# Editing a nanobody against a SpoIIAA-like protein

A helical phenylalanine, flanked by a leucine and a tyrosine, marked the binding site on the SpoIIAA-like protein of Methylomagnum ishizawai. The binder was a 114-residue nanobody, numbered here sequentially and not by an antibody scheme. All structures and binding effects came from computation, with none measured by experiment.

Target sequence: MWRVTYHSDNGVVEAVFGGELTPDELRTAVEATLEAARRHANFLVLADCLELRGGHSLFDLYALVDFLEASGIPPNFKEALLMPGAGREWFEGVEFWETACLNRGLAVRIFSDRAAALAWLLE

Starting nanobody: QVQLVESGGGLVQVGGSLRLSCVVSGSVSSLPLMGWYRQAPGKRREMVADIFDKDFTFYAGSVKGRFTISRDNAKKTSYLQMNNVKPEDTGVYYCRLLGRDSYWGQGTQVTVSS

Predicted starting complex, target first:
């Protein structure tokens, strides 16, 4: 499951991911996140992946990075990815996403602490 | 000009092991994402495993713990080690390379017999 919330107090779009998401569900969540960012003219994204368990492959994620890049992401886009502290579950998909986005010049970074993530987004 | 050639397919008994290889030939600047798909007769092609560089791997739930994907970048080769094979593993196995362009191999048949 996924949920998108805009936080008017700090201008952050929060996307929460839980359980297994199919490639189609994940694409829909990314679209909803981008729509919220466009609607509020703020491309500071907090992606809460603490409960994300998978449901998609690296090929699916790679295709989704292509989609994100083609969507016209502004240069001031930032995405903080929350994941659990080192290595308890299969979250290598989240690390792959960070890597693939960085290879495209997108400002994406992983955190294990929510406060640190928000501080980085709001710098 | 880029070709993917699979090898190592064949007949294997239930519970047995088989190793598939995929050799990339031609001029490619990088080999970021390599993977394996399979297709049983009358079924859609399904993802089996993929590997990005050497750091990230993903496995379909049906093969996790039994199959291992690896790669040798110097040889431009991806490997799929299939252990404890089951009848549902029968199918044509396709190698895939994804970077700027997507390339597929011709497929290699794996048949699991009881």
């Amino acid at each position: 499951m996924w949920r998108v919330t805009y936080h008017s107090d700090n201008g952050v779009v929060e996307a929460v991911f839980g359980g297994e998401l199919t490639p189609d569900e994940l694409r829909t969540a990314v679209e909803a996140t981008l729509e919220a960012a466009r609607r509020h003219a703020n491309f500071l994204v907090l992606a809460d992946c603490l409960e994300l368990r998978g449901g998609h492959s690296l090929f699916d994620l790679y295709a989704l990075v292509d989609f994100l890049e083609a969507s016209g992401i502004p240069p001031n886009f930032k995405e903080a990815l929350l994941m659990p502290g080192a290595g308890r579950e299969w979250f290598e998909g989240v690390e792959f996403w960070e890597t693939a986005c960085l290879n495209r010049g997108l400002a994406v970074r992983i955190f294990s602490d929510r406060a640190a993530a928000l501080a980085w987004l709001l710098e | 000009q880029v070709q993917l050639v699979e090898s190592g397919g064949g007949l294997v008994q239930v519970g047995g092991s088989l190793r598939l290889s995929c050799v990339v030939s031609g001029s490619v600047s990088s080999l970021p994402l390599m993977g394996w798909y399979r297709q049983a007769p009358g079924k859609r092609r399904e993802m089996v495993a993929d590997i990005f560089d050497k750091d990230f791997t993903f496995y379909a739930g049906s093969v996790k713990g039994r199959f291992t994907i690896s790669r040798d970048n110097a040889k431009k080769t991806s490997y799929l080690q299939m252990n404890n094979v089951k009848p549902e593993d029968t199918g044509v196995y396709y190698c895939r390379l994804l970077g700027r362009d997507s390339y597929w191999g011709q497929g290699t048949q794996v048949t699991v017999s009881s």

That phenylalanine, target Phe59, lay against binder Leu33, Tyr37, Asp50, Arg96 and Leu98. Asp50 also hydrogen-bonded to the backbone of target Leu58 and Phe59, while other CDR2 residues reached a second helical stretch around target Phe96. Each mutant was made from, and compared with, the reference: the best design up to that point.

## G35F/L98I

In CDR1, binder Gly35 grazed target Phe59, and in CDR3, Leu98 packed against target Phe59 and Tyr62. The mutant was inferior by the score and had no reliable binding pose. A ring in place of glycine may have crowded Phe59, though the isoleucine's different branching could also have mattered.

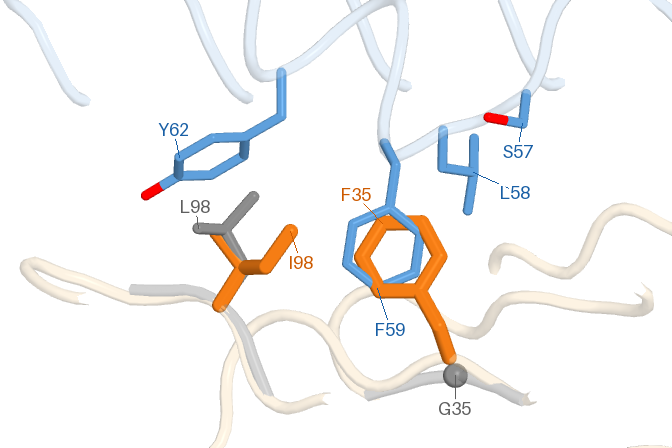
G35F and L98I near target Leu58, Phe59 and Tyr62, with old side chains gray, new ones orange and target residues blue. Dashes in these pictures mark polar contacts in a single prediction; some don't hold up in repeat predictions, and the text doesn't count them.

## F58R/L98F

Binder Phe58 in CDR2 rested on target His56 and Ser57, and Leu98 on the target's Phe59–Tyr62 pair. Predicted affinity decreased. The complex could not be modelled with confidence, so the effects of the new charge and the larger ring remained unresolved.

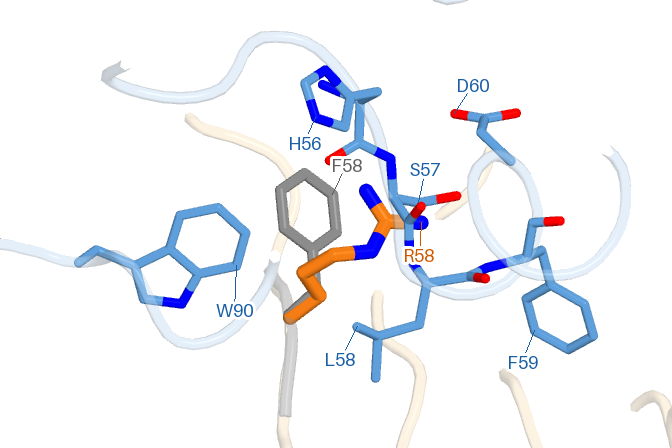
F58R near target His56, Ser57 and Leu58.

## L33V/F58R/G99S

Binder Leu33 in CDR1 contacted target Leu58, Phe59 and Tyr62. Binder Phe58 lay on target His56 and Ser57, and Gly99 in CDR3 brushed target Tyr62. By the score, this combination was inferior to the reference. Its placement was uncertain, leaving no contacts to show which edit was responsible.

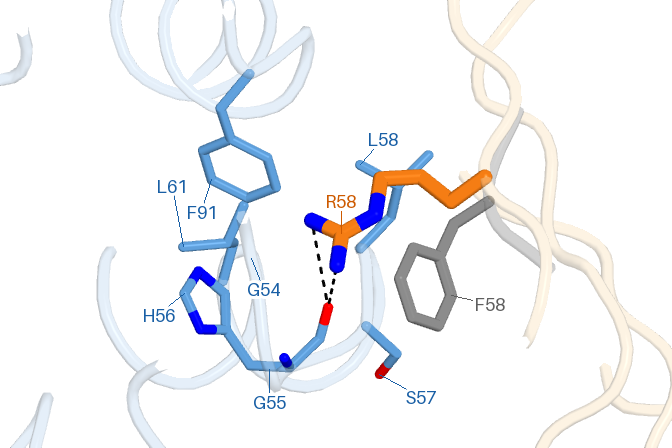
F58R beside target Gly55, His56 and Ser57.

## L33I/F56L/T57W

Binder Leu33 sat on target Leu58, Phe59 and Tyr62. In CDR2, Phe56 packed against target Glu92, Glu95 and Phe96, and Thr57 lightly touched target Leu58 and Glu92. Predicted affinity decreased, and no dependable pose emerged. Removing one ring and adding a bulkier one next door may have spoiled the fit of CDR2.

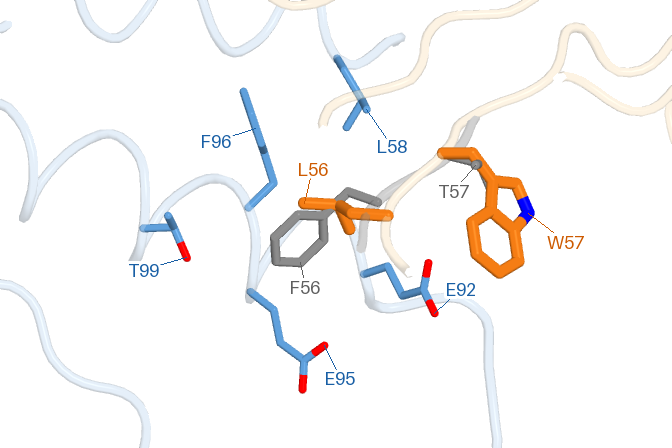
F56L and T57W near target Leu58, Glu92, Glu95 and Phe96.

## G35R

Binder Gly35 made only marginal contact with target Phe59. With arginine there, the mutant was inferior by the score and could not be placed confidently. Together with the earlier phenylalanine, this suggested that there was little room for a large side chain so close to the target's ring.

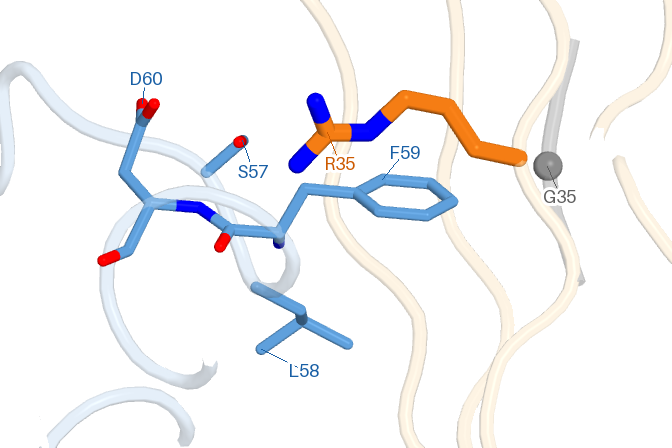
G35R near target Leu58, Phe59 and Asp60.

## F56S

The ring of binder Phe56 lay against target Glu92, Glu95 and Phe96. Replacing it with serine decreased predicted affinity and left the binding mode undefined. A small polar side chain probably could not cover the target's phenylalanine and the carbon stems of its glutamates.

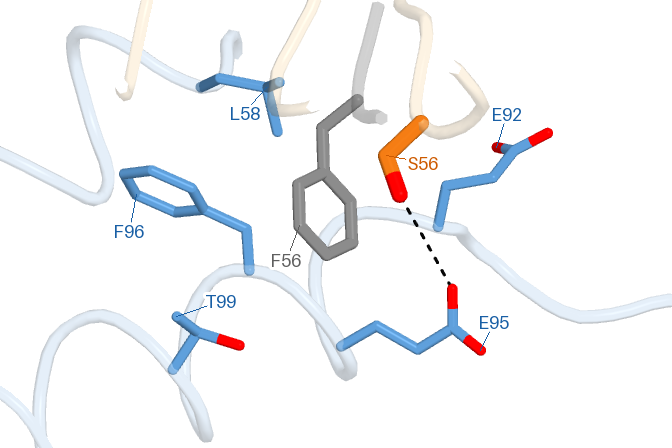
F56S facing target Glu92, Glu95 and Phe96.

## P32M/F52L/R96K

Binder Pro32 in CDR1 skimmed target Tyr62, Phe52 in CDR2 packed on target Phe96, and Arg96 in CDR3 leaned on target Phe59. The triple mutant was inferior by the score, with no trustworthy pose. It gave up two flat groups that can lie against aromatic rings, a phenyl and a guanidinium, although neither edit was tested alone.

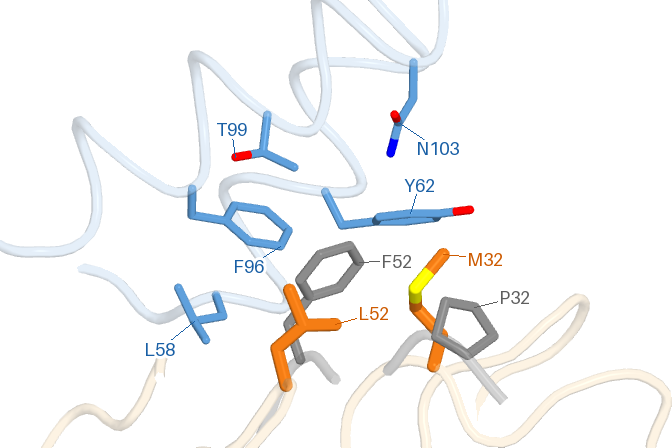
F52L and P32M near target Tyr62, Phe96 and Asn103.

## L98N

Binder Leu98 packed against the rings of target Phe59 and Tyr62. Predicted affinity decreased with asparagine, and the model settled on no clear complex. Asparagine is close to leucine in shape but polar, so the likely cost was placing an amide against a hydrophobic surface.

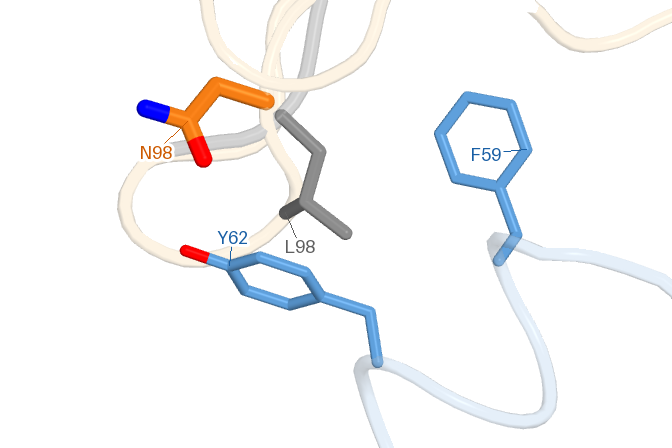
L98N beside target Phe59 and Tyr62.

## F56L/T57S

Binder Phe56 covered target Glu92, Glu95 and Phe96, while Thr57 only just reached target Leu58 and Glu92. The reference was superior by the score, and the mutant lacked a reliable pose. Leucine at binder position 56 had now fared poorly beside both a large and a small neighbour, hinting that hydrophobicity alone did not replace the ring.

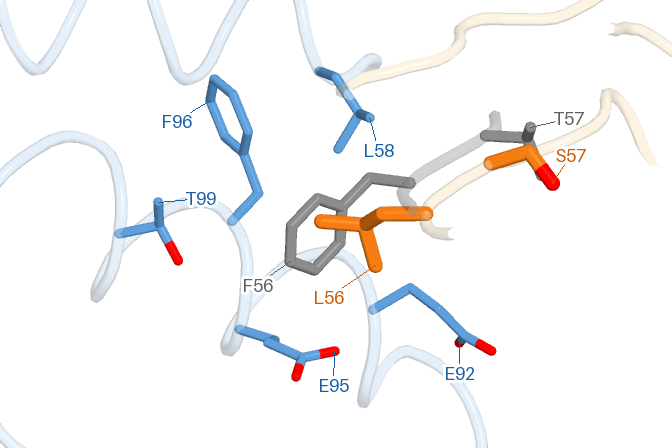
F56L and T57S near target Leu58, Glu92, Glu95 and Phe96.

## F58L/L98R/S102D

Binder Phe58 touched target His56 and Ser57, Leu98 touched target Phe59 and Tyr62, and Ser102 in CDR3 had no stable contact. These edits decreased predicted affinity and gave an uncertain pose. A charge at binder position 98 was a plausible cause, given the asparagine result, but it was not isolated.

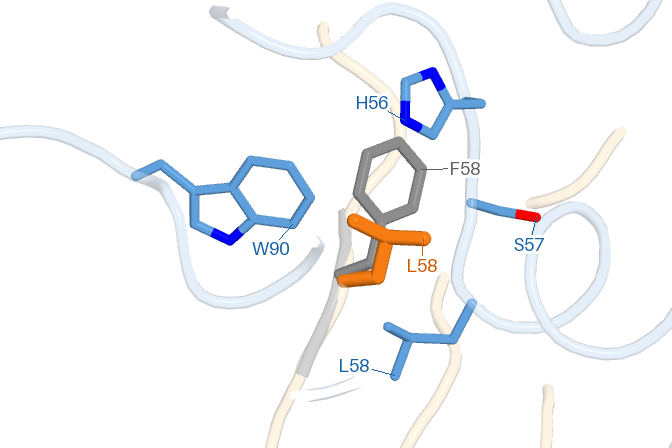
F58L near target His56, Ser57 and Trp90.

## P32V/L33V/S102D

Binder Pro32 grazed target Tyr62, Leu33 packed on target Leu58, Phe59 and Tyr62, and Ser102 made no lasting contact. Predicted affinity increased greatly, and this mutant became the reference.

Val33 kept all three of the leucine's partners, while neither Val32 nor Asp102 steadily touched the target. Two hydrogen bonds appeared elsewhere, from the backbone of binder Leu31 to target Tyr62 and from binder Asp50 to target Ser57. Removing the proline and shortening its neighbour may have let CDR1 settle against the helix. L33V and S102D had each appeared in an inferior mutant, but P32V was never tested alone, so the gain belonged to the combination.

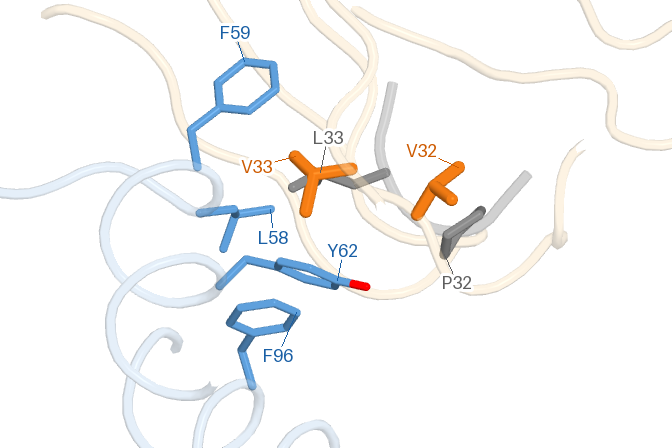
L33V and P32V near target Leu58, Phe59 and Tyr62.

## R96P/G99I

Binder Arg96 packed on target Phe59, and Gly99 lightly touched target Tyr62 and Asp66. The mutant was far inferior by the score. Binder Ile99 now packed on target Phe59 and Tyr62, and Val32 on Tyr62, but Pro96 hardly reached Phe59 and the Leu31 hydrogen bond was gone. The added packing apparently did not offset those losses, and proline may also have strained the base of CDR3.

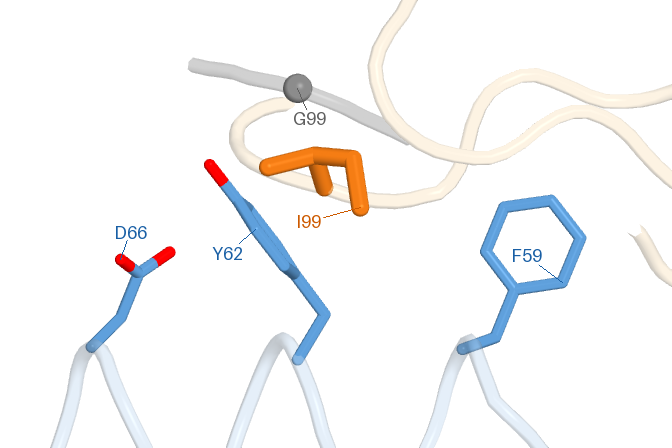
G99I near target Phe59, Tyr62 and Asp66.

## D50L/F56H/R96F

Binder Asp50 hydrogen-bonded to target Ser57 and to the backbone of Leu58 and Phe59, packing on the latter two as well. Binder Phe56 now lay on target Leu58, Glu95, Phe96 and Thr99, and Arg96 on Phe59. Predicted affinity decreased sharply, with no credible pose. Leucine's side chain cannot form the aspartate's hydrogen bonds, a likely cost, although the other two edits also altered contact residues.

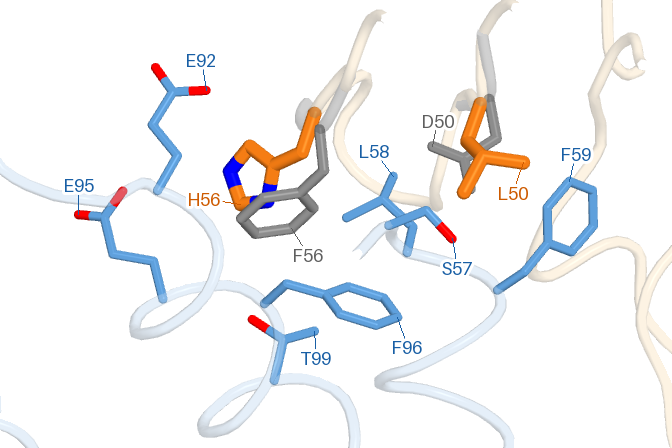
F56H and D50L near target Ser57, Leu58, Phe59 and Phe96.

## I51V/F56Y/G99P

Binder Ile51 in CDR2 brushed target Leu58, Phe56 packed between target Leu58 and the Phe96 helix, and Gly99 skimmed target Tyr62 and Asp66. By the score the result was much inferior, and its pose was unresolved. The added hydroxyl may not have fitted, or proline may have distorted CDR3; there were no contacts to decide between them.

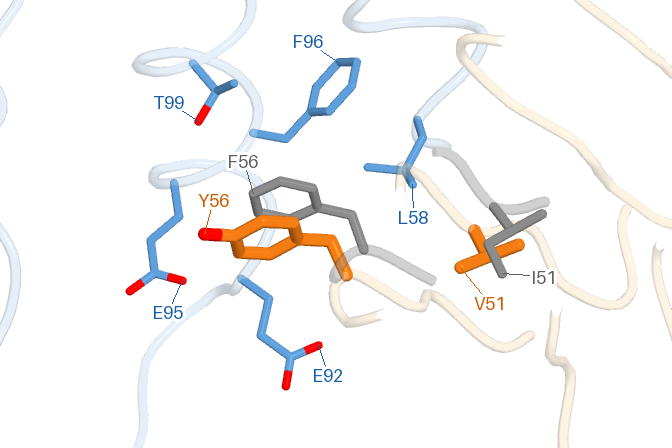
F56Y and I51V near target Leu58, Glu95, Phe96 and Thr99.

## L31F/G99E/R100W

Binder Leu31 in CDR1 made its backbone hydrogen bond to target Tyr62, Gly99 lay near target Tyr62 and Asp66, and Arg100 in CDR3 had no steady partner. A large decrease in predicted affinity followed, and the nanobody could not be placed reliably. The glutamate may have been repelled by target Asp66, though two bulky rings arrived with it.

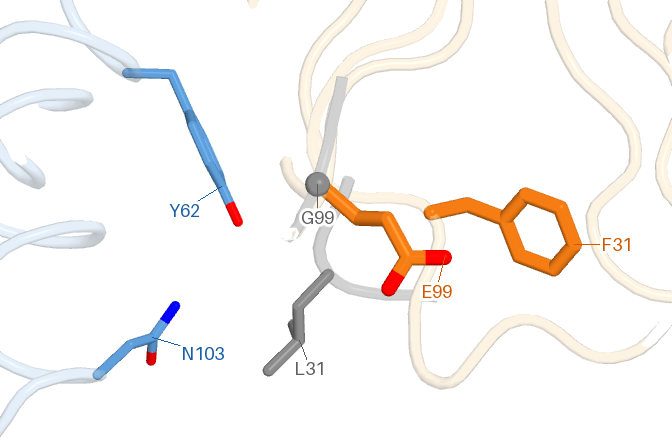
L31F and G99E near target Tyr62 and Asn103.

## F52Y

Binder Phe52 packed against target Phe96. With tyrosine, the mutant was superior by the score and became the reference. Tyr52 kept that contact, added packing on target Tyr62 and hydrogen-bonded to target Asn103. The gain probably came from preserving the ring while offering a hydroxyl to a polar partner at the edge of the hydrophobic patch.

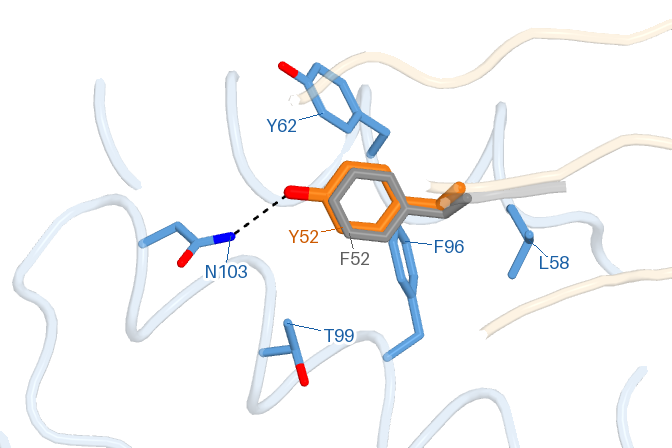
F52Y among target Tyr62, Phe96 and Asn103.

## F56I

Binder Phe56 packed on target Leu58, Glu95, Phe96 and Thr99. Isoleucine decreased predicted affinity substantially.

Ile56 still reached target Leu58 and Phe96, and touched Glu92 in place of Glu95 and Thr99. New packing formed between binder Val33 and target Phe96, Asp50 and target Ser57, and Tyr52 and target Thr99. However, binder Tyr52 lost its contact with Tyr62 and its hydrogen bond to Asn103, and the Leu31 hydrogen bond disappeared too. The phenyl ring therefore seemed to hold the wider interface in position as well as making contacts of its own.

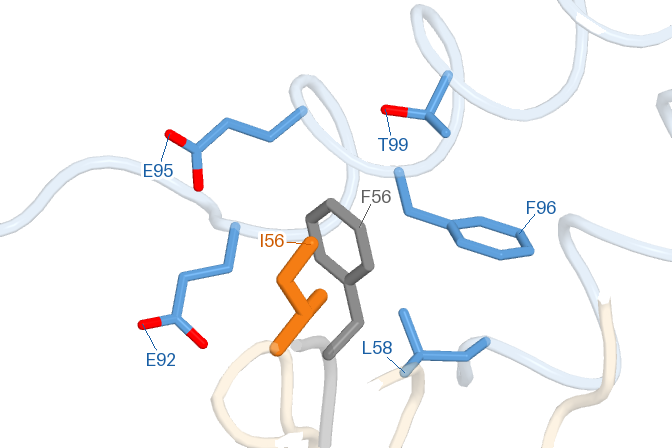
F56I near target Leu58, Glu92, Glu95, Phe96 and Thr99.

## I51R/R96Q

Binder Ile51 made slight contact with target Leu58, and Arg96 rested on target Phe59. This pair was far inferior by the score and produced no convincing complex. Glutamine may have covered the target's ring less well, or arginine at position 51, which usually points into a nanobody's core, may have disturbed CDR2.

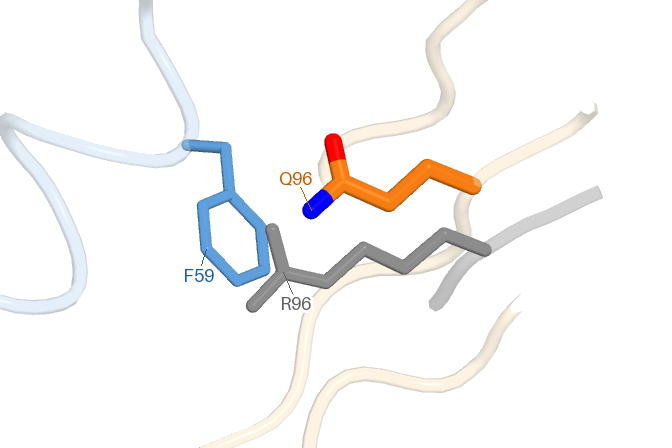
R96Q beside target Phe59.

## T57L/F58G

Binder Thr57 grazed target Leu58 and Glu92, and binder Phe58 packed on target His56 and Ser57. Predicted affinity increased, and the mutant became the reference. Binder Leu57 only brushed target Leu58, and Gly58 had no steady contact, so the contacts did not explain the gain. They did indicate that the ring at binder position 58 was dispensable in this combination.

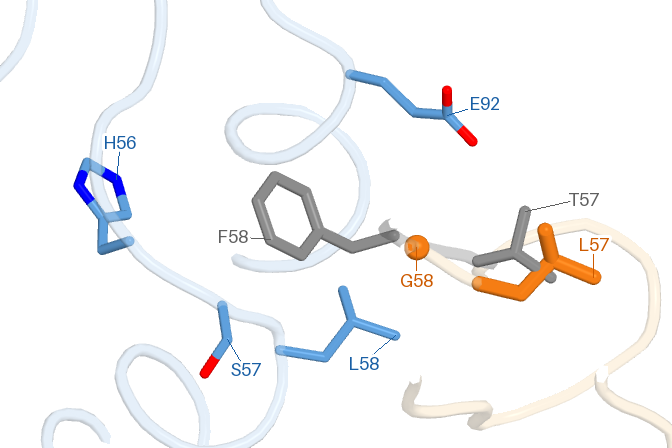
F58G and T57L near target His56, Ser57, Leu58 and Glu92.

## The resulting design

The best design overall carried P32V/L33V/F52Y/T57L/F58G/S102D. It was far superior to the starting nanobody by the score, and its interface was predicted with confidence.

Final nanobody: QVQLVESGGGLVQVGGSLRLSCVVSGSVSSLVVMGWYRQAPGKRREMVADIYDKDFLGYAGSVKGRFTISRDNAKKTSYLQMNNVKPEDTGVYYCRLLGRDDYWGQGTQVTVSS

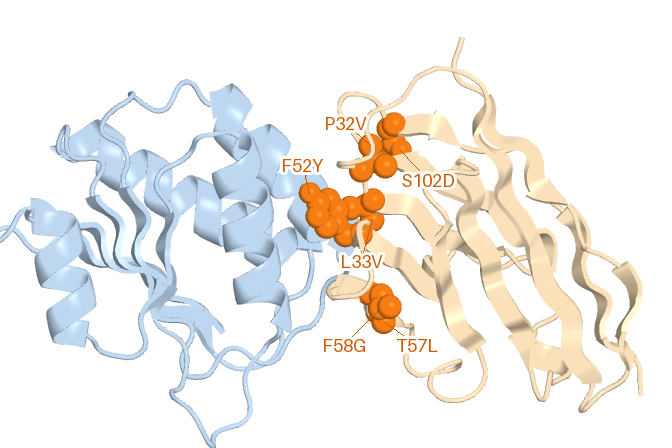
The whole final complex, with the target pale blue, the binder pale orange and side chains that differ from the start shown as orange spheres.

## What the target wanted from a binder

The predictions favored close, largely hydrophobic packing around target Leu58, Phe59 and Tyr62. Binder Val33 touched all three, Leu98 covered Phe59, Tyr62 and Ala63, and Tyr37 and Arg96 also lay on Phe59. Binder Met47 packed on target Ser57. Polar anchors came from binder Asp50, bonded to the target backbone at Leu58 and Phe59, and from the Leu31 backbone, bonded to target Tyr62.

Against the helix carrying target Phe96, the predictions favored two aromatic side chains: phenylalanine at binder position 56, and tyrosine at position 52, where it could reach target Asn103.

The clearest things to avoid, each tested alone, were serine or isoleucine at binder position 56, asparagine at 98 and arginine at 35. Every mutant that replaced binder Asp50, Arg96 or Gly99 was also inferior by the score, though always alongside other edits. Binder positions 32, 57, 58 and 102 accepted change in particular combinations, while added packing did not raise predicted affinity when it came with the loss of hydrogen bonds.